Designing a nanobody against a Chloroflexota diphosphokinase

The target is 2-amino-4-hydroxy-6-hydroxymethyldihydropteridine diphosphokinase from a Chloroflexota bacterium.

Target sequence: MVEAYLGLGSNLGDRAANLWEAVRRLHRAPDCSVERVSRLYETEPVGPVRQTWFLNAVIAVETMLSPLELLNTVKAIEHDMGRPAEGAAERWGPRVIDIDVLLYGEAEVLSDALVVPHPELWNRRFVLAPLQDVLPAGALAERAHARLREIGELPVVRLRAPGSPVDRV

Starting nanobody, numbered sequentially along the chain: QVQLQESGGGLVQPGGSLRLSCAASGSVENIISIGWYRQVPGKERELVATIFHGDMTFFADSARGRFTISRGNAKNTVYLQMNNLKPEDTAVYYCWSLQLTDVITQTWGQGTQVTVSS

The two are predicted to dock like this:
Amino acid sequence: MVEAYLGLGSNLGDRAANLWEAVRRLHRAPDCSVERVSRLYETEPVGPVRQTWFLNAVIAVETMLSPLELLNTVKAIEHDMGRPAEGAAERWGPRVIDIDVLLYGEAEVLSDALVVPHPELWNRRFVLAPLQDVLPAGALAERAHARLREIGELPVVRLRAPGSPVDRV
Amino acid sequence: QVQLQESGGGLVQPGGSLRLSCAASGSVENIISIGWYRQVPGKERELVATIFHGDMTFFADSARGRFTISRGNAKNTVYLQMNNLKPEDTAVYYCWSLQLTDVITQTWGQGTQVTVSS
């Protein structure tokens, strides 16, 4: 069993329901078990066509899957939940769900298909903020905290209040 | 189905302590997170502390260092020990749980009032 960390994002429809459906599918996937779920965060959109803020979270998953098998599982879930095909006319549009493999235990994976730790992990506020909720105390959590302070305040990432009628947790 | 019942709220002076209890019943084996939120009138509920599977804990910044969260002997009871209480800790405290079955559900208790006032 290895503990992997996955980043989740949605900016289409009922964003919280989309995140929870992704969590459910990951928990039900063979050889996967969701162990921890972060708080939900709203993230300011970037790019010319996006008008809706993202809802983001990070989860900790125990898995027997290899890094590539986990990636394939993630891709299947994204596809089944309706991610636009790469290069489609909606590449800048709203997304039902994005799932990124951020960390896979202490492994380093460098391949055409997958890079772990995720190449942008240390540069994305919408990853670092929720990642702190689910990392065990220790050097990695301290690094995430320190890095979040270093990289500035934009794009805006703010904690989502759980009382929202649409996106309750 | 999970049911949650809180107890232990009350009036306390600044610097004082309270211990909240949350008793979980029903399908408790499906709980993956259980903990405490609080709500000040006119504001959204905010996380105070969570205990995850494997007894890992998380605390919001406002609680870190002053509060602890633990399970009782039967593991169906969760305690929030609140020390060095401040007037800004005044709120209704809710036990909360997240269940992972064929669907994801969350359950809230009815709440217990904590008032920190001289």

All structures and outcomes here are computed predictions, not laboratory measurements.

1. Problem: The binder's Asn30, in CDR1, has no steady contact with the target. What does N30D do? Solution: Predicted affinity is about the same, and the starting sequence remains the working design. Asp30 also finds no partner, which probably explains why its charge matters little.

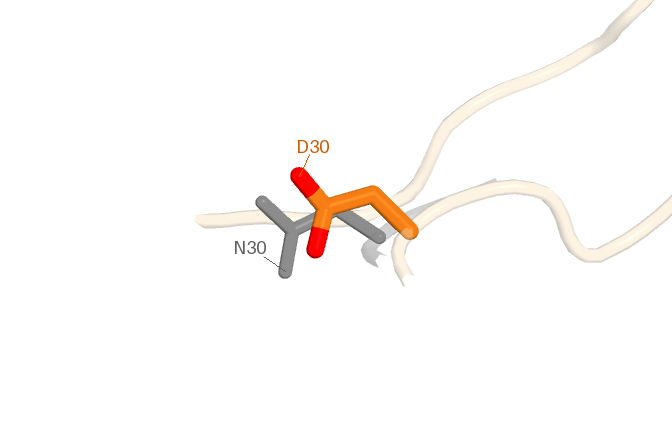
N30D, with no target residue near enough to draw; close-ups show old side chains in gray, new ones in orange and target residues in blue. Only one of the repeated predictions is pictured each time, with dashes for its possible hydrogen bonds; the description keeps to bonds found in a majority of the models.

2. Problem: Ile32 in CDR1 grazes target Glu35 and Val37, while Val103 in CDR3 makes no lasting contact. How does a candidate with I32F and V103E fare? Solution: It is predicted to bind far worse and is dropped. It cannot be placed reliably on the target, so contacts cannot show which edit is responsible.

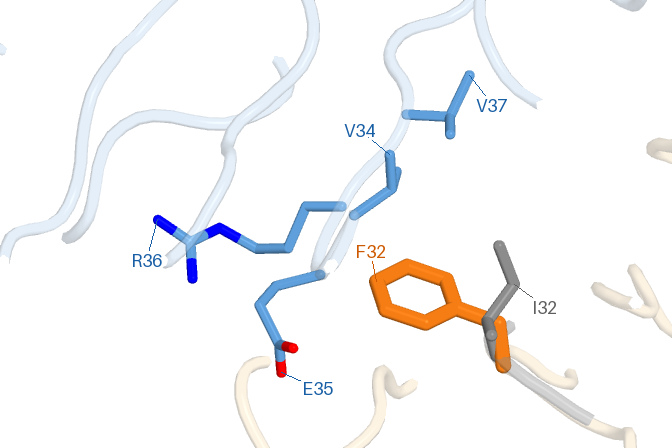
I32F, laid onto the earlier pose, beside target Val34, Glu35, Arg36 and Val37.

3. Problem: Phe58 in CDR2 rests against target Arg39, Gln132 and Asp133. What happens when F58L accompanies I32F? Solution: This candidate is predicted to bind far better and becomes the working design. The pose shifts, with Phe32 meeting target His27, Val34 and Val37, and Leu58 meeting target Ser38 and Asp133. Binder Glu44 gains a salt bridge to target Arg160, and binder Tyr37 and Phe52 reach target Ala161 and Val37, respectively. Binder His53 loses its hydrogen bond to target Glu35, and binder Met56 leaves target Val134 and Leu135. The new ring plausibly fills a largely nonpolar patch between helix and strand while the smaller leucine lets the binder settle, but neither edit is tested alone.

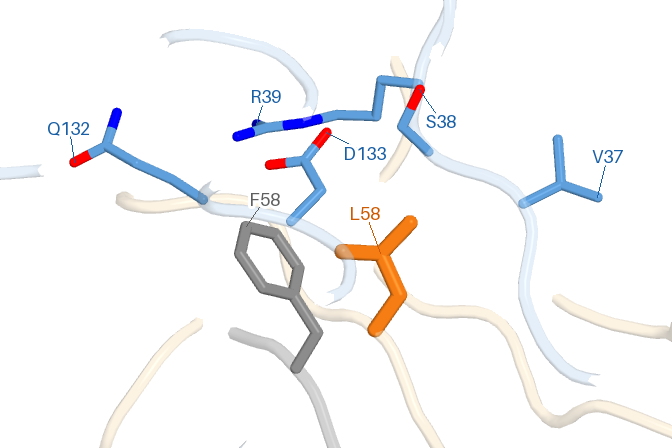
F58L near target Ser38, Arg39, Gln132 and Asp133.

4. Problem: In CDR2, Phe52 lies against target Arg36 and Val37, while His53 touches target His27 and hydrogen-bonds to the backbone of target Val34. What follows from F52D with H53N? Solution: Predicted affinity is far lower, and neither edit is kept. No dependable pose emerges. Replacing a broad ring with a small carboxylate may remove packing against the strand, though the histidine's loss could also contribute.

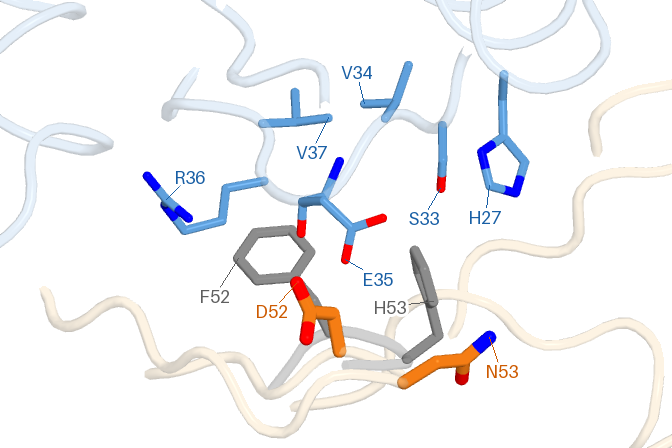
F52D and H53N, laid onto the earlier pose, near target His27, Val34, Arg36 and Val37.

5. Problem: Binder Phe32 contacts target His27, Val34 and Val37, and binder Leu58 contacts target Ser38 and Asp133. What do F32D and L58M do together? Solution: The candidate underperforms heavily in silico and is discarded. Its placement is uncertain. A charge beside the target's valines would be costly to bury, but the methionine's share is unknown.

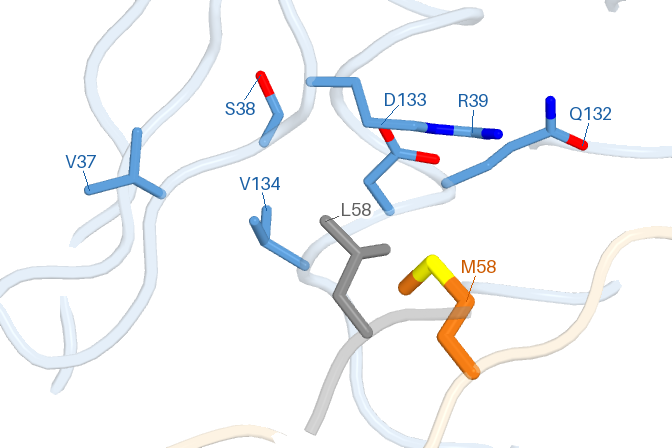
L58M near target Ser38, Arg39 and Asp133.

6. Problem: Gly54 in CDR2 only brushes target Glu35. What is the effect of G54T? Solution: The edit is expected to enhance affinity and joins the working design. Thr54 sits against target Glu35 and hydrogen-bonds to its backbone. The likely benefit is a compact side chain meeting the strand where glycine offers none.

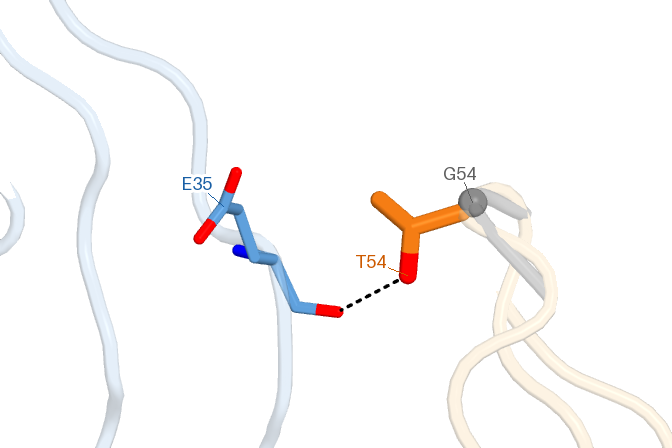
G54T beside target Glu35.

7. Problem: Met56 in CDR2 leans on target Arg36, and Ile104 in CDR3 on target Trp20, Glu21 and Arg24. How do M56Y and I104V fare? Solution: The pair outperforms the working design in silico, and both edits are carried forward. Tyr56 keeps the Arg36 contact and hydrogen-bonds to the backbone of target Asp133, while Val104 retains target Trp20 and Arg24. Binder Leu100 gains target His27, and framework Arg64 comes near the like-charged target Arg39. A smaller side chain may seat CDR3 better on the helix, but the credit cannot be divided.

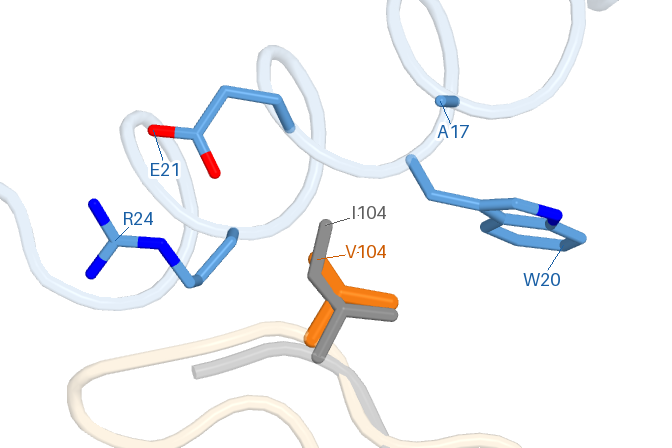
I104V near target Trp20, Glu21 and Arg24.

8. Problem: Binder Thr54 and Tyr56 hydrogen-bond to the target backbone at Glu35 and Asp133, respectively. What comes of T54V with Y56S? Solution: Predicted affinity hardly moves, so the working design stands. Those bonds disappear, yet Val54 still touches target Glu35 and Ser56 still touches target Arg36. This suggests that the bonds are dispensable while the packing remains.

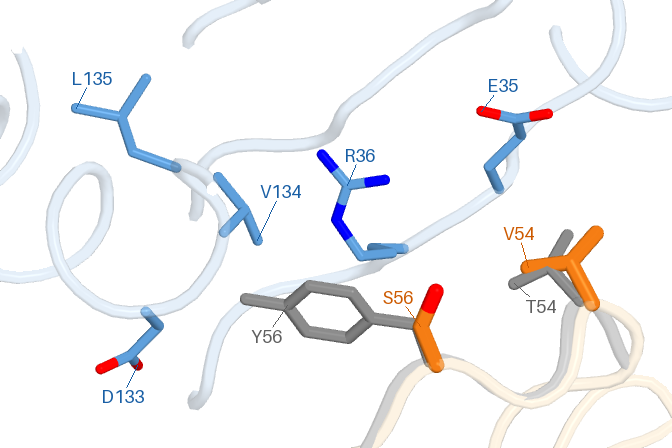
T54V and Y56S near target Glu35, Arg36 and Asp133.

9. Problem: Binder Phe52 covers target Arg36 and Val37, and Thr101 in CDR3 makes a backbone hydrogen bond to target Arg24. What about F52L with T101L? Solution: The pair is expected to reduce affinity sharply and is not kept. Leu101 preserves the bond, but Leu52 no longer reaches target Val37. Binder Trp96 also loses target Pro162, and binder Leu100 loses target His27. Leucine may be too small to replace the ring, although either edit could disturb CDR3.

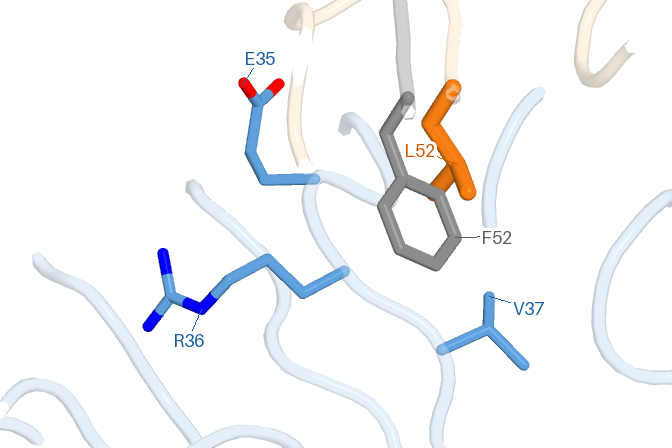
F52L beside target Glu35, Arg36 and Val37.

10. Problem: Gln106 in CDR3 skims target Trp20 and Pro162. What happens when Q106E is paired with F52Y, at the ring facing target Arg36 and Val37? Solution: The candidate is predicted to bind worse and is set aside. Tyr52 keeps the ring's contacts and adds a hydrogen bond to the target Val37 backbone, but Glu106 lies near target Asp167. The salt bridge from binder Glu44 is lost, as are the contacts of binder Tyr37 with target Ala161 and binder Leu58 with target Ser38. Repulsion between the acids is a plausible cause, though tyrosine is not cleared.

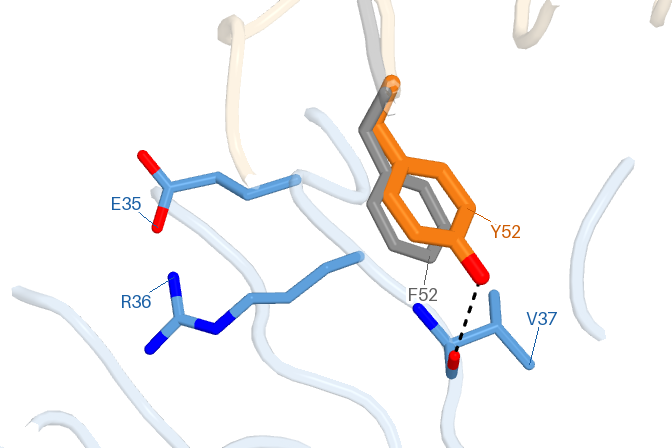
F52Y beside target Glu35, Arg36 and Val37.

11. Problem: Thr57 in CDR2 has no regular partner, and Leu98 in CDR3 touches target Trp20. What do T57L and L98I change? Solution: The candidate performs about equally in silico and is not adopted. Leu57 stays free and Ile98 keeps target Trp20, as might be expected of a similar nonpolar side chain. Binder Phe32 gains that tryptophan, while binder Leu58 loses target Ser38 and binder Leu100 loses target Val23.

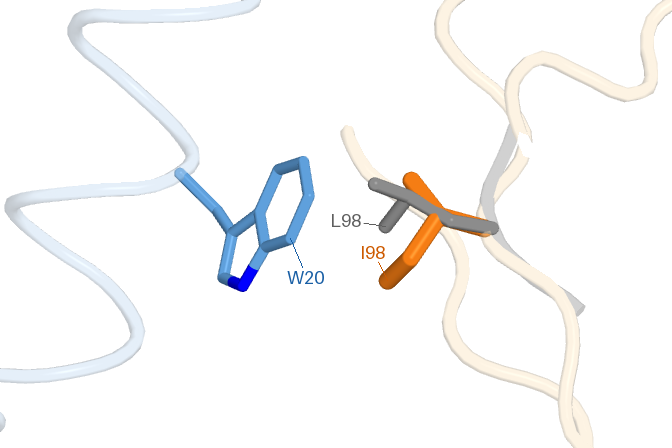
L98I beside target Trp20.

12. Problem: Leu100 in CDR3 nestles against Val23, Arg24 and His27 on a target helix. How does L100D fare? Solution: Predicted affinity is much lower, so leucine stays. Asp100 forms a salt bridge and a backbone hydrogen bond with target Arg28, but gives up the leucine's packing. Among other changes, binder Thr101 loses its bond to target Arg24. An ion pair apparently cannot repay the loss of nonpolar contact here.

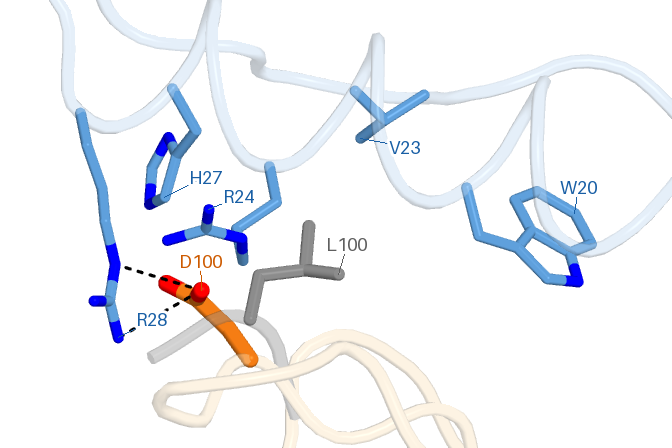
L100D near target Val23, Arg24, His27 and Arg28.

13. Problem: Binder Val103 now lightly touches target Arg24. What does V103E do alone? Solution: The candidate is predicted to bind about as well, and valine is retained. Glu103 only grazes the arginine, forming no salt bridge, and binder Leu100 slips off target Val23. The large loss in candidate 2 therefore seems to depend on that earlier context.

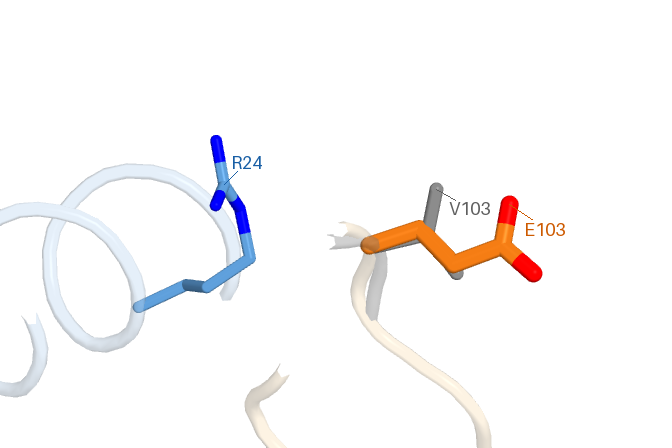
V103E beside target Arg24.

14. Problem: Binder Tyr56 lies along target Arg36 and bonds to the backbone of target Asp133. What results from Y56Q? Solution: Expected affinity is essentially unchanged, and tyrosine stays. Gln56 both touches and hydrogen-bonds to target Arg36, while binder Thr54 loses its bond to target Glu35. Position 56 appears not to need a ring.

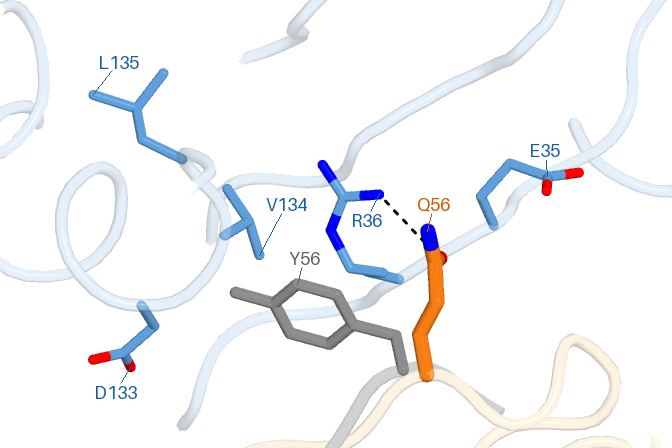
Y56Q near target Glu35, Arg36 and Asp133.

15. Problem: Asp102 in CDR3 has only glancing contact with target Arg24. What does D102Q do? Solution: Predicted affinity holds level, and the edit is not taken up. Gln102 makes a backbone hydrogen bond to that arginine. The negative charge seems to contribute little in this pose.

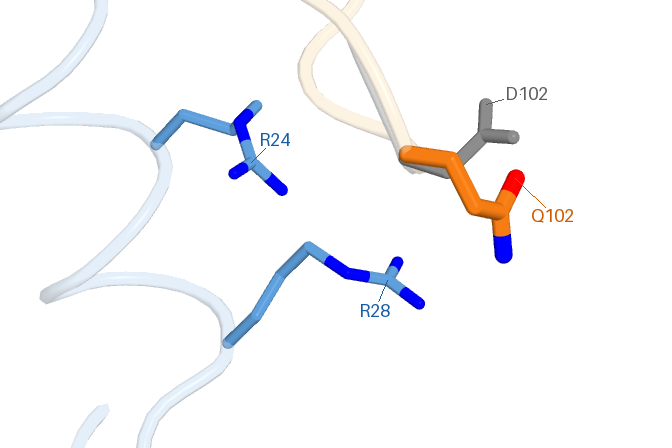
D102Q near target Arg24 and Arg28.

16. Problem: Phe59 in CDR2 just brushes target Arg39. How does F59I fare? Solution: It roughly matches the working design in silico and does not replace it. Ile59 makes no stable contact, binder Leu58 leaves target Ser38, and binder Arg64 is no longer close to target Arg39. The position is probably peripheral.

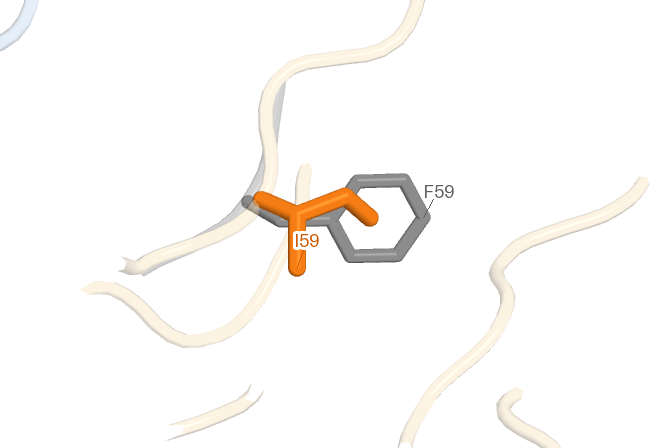
F59I, with no target residue near enough to draw.

17. Problem: Binder Asn30 lacks a steady partner, and binder Val103 grazes target Arg24. What happens when N30D and V103E are combined? Solution: Predicted binding is much the same, and the working design is unchanged. Neither acid gains a contact, which suggests that both lie outside the core of the interface.

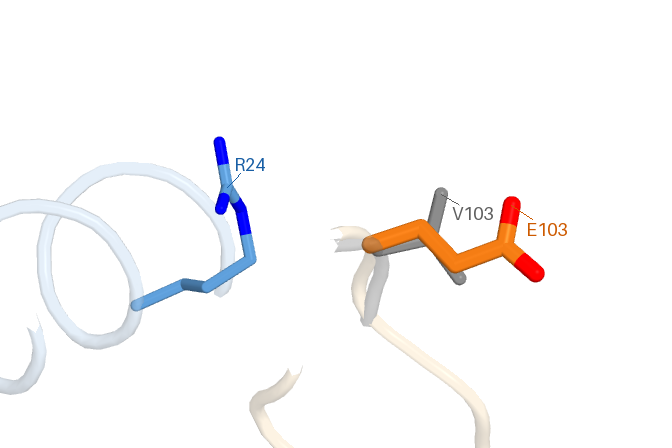
V103E beside target Arg24.

18. Problem: Binder Phe52 meets target Arg36 and Val37, and binder Leu100 meets target Val23, Arg24 and His27. What follows from F52L with L100A? Solution: The candidate is predicted to bind far worse and is dropped. No trustworthy pose is found. Shrinking both side chains probably removes support on strand and helix together, though their shares are unknown.

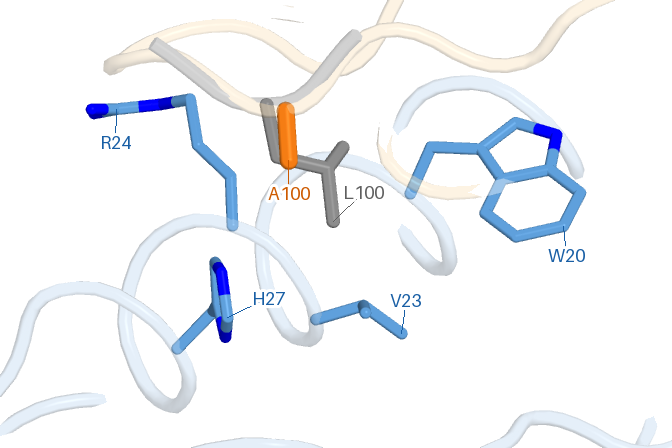
L100A, laid onto the earlier pose, near target Trp20, Val23, Arg24 and His27.

The best design is candidate 7, which carries I32F, G54T, M56Y, F58L and I104V. It is predicted to bind far better than the start, with a confidently modelled interface.

Final sequence: QVQLQESGGGLVQPGGSLRLSCAASGSVENIFSIGWYRQVPGKERELVATIFHTDYTLFADSARGRFTISRGNAKNTVYLQMNNLKPEDTAVYYCWSLQLTDVVTQTWGQGTQVTVSS

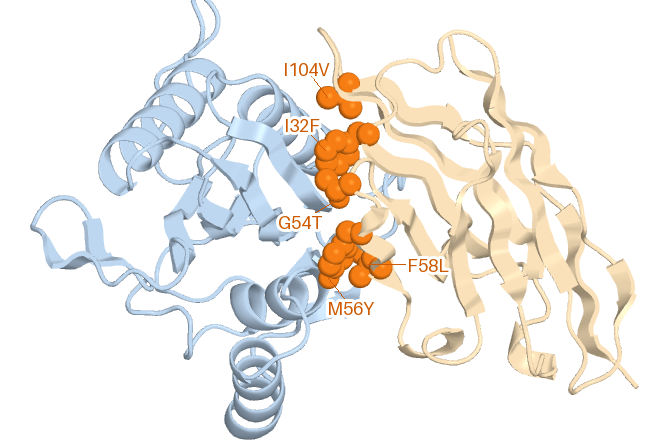
The final complex, with the target in pale blue, the binder in pale orange and side chains that differ from the start as orange spheres.

The predictions favor nonpolar packing across the target's helix and neighboring strand. On the helix, binder Leu100 covers target Val23, Arg24 and His27, while binder Trp96, Leu98 and Val104 gather around target Trp20. On the strand from target Val34 to Val37, they favor phenylalanine at binder positions 32 and 52, though that evidence comes from paired edits, and a compact branched residue such as threonine or valine at 54. Leucine at 58 is favored alongside Phe32, and framework Tyr37 and Glu44 hold the target loop from Arg160 to Pro162.

Binder position 56 accepts varied side chains that reach target Arg36, and positions 30, 57, 59, 102 and 103 appear tolerant in the final design. The predictions argue against aspartate at 100, even with a salt bridge on offer. Less certainly, they disfavor acids at 32 and 52, smaller side chains at 52 and 100, and a negative charge at 106 near target Asp167.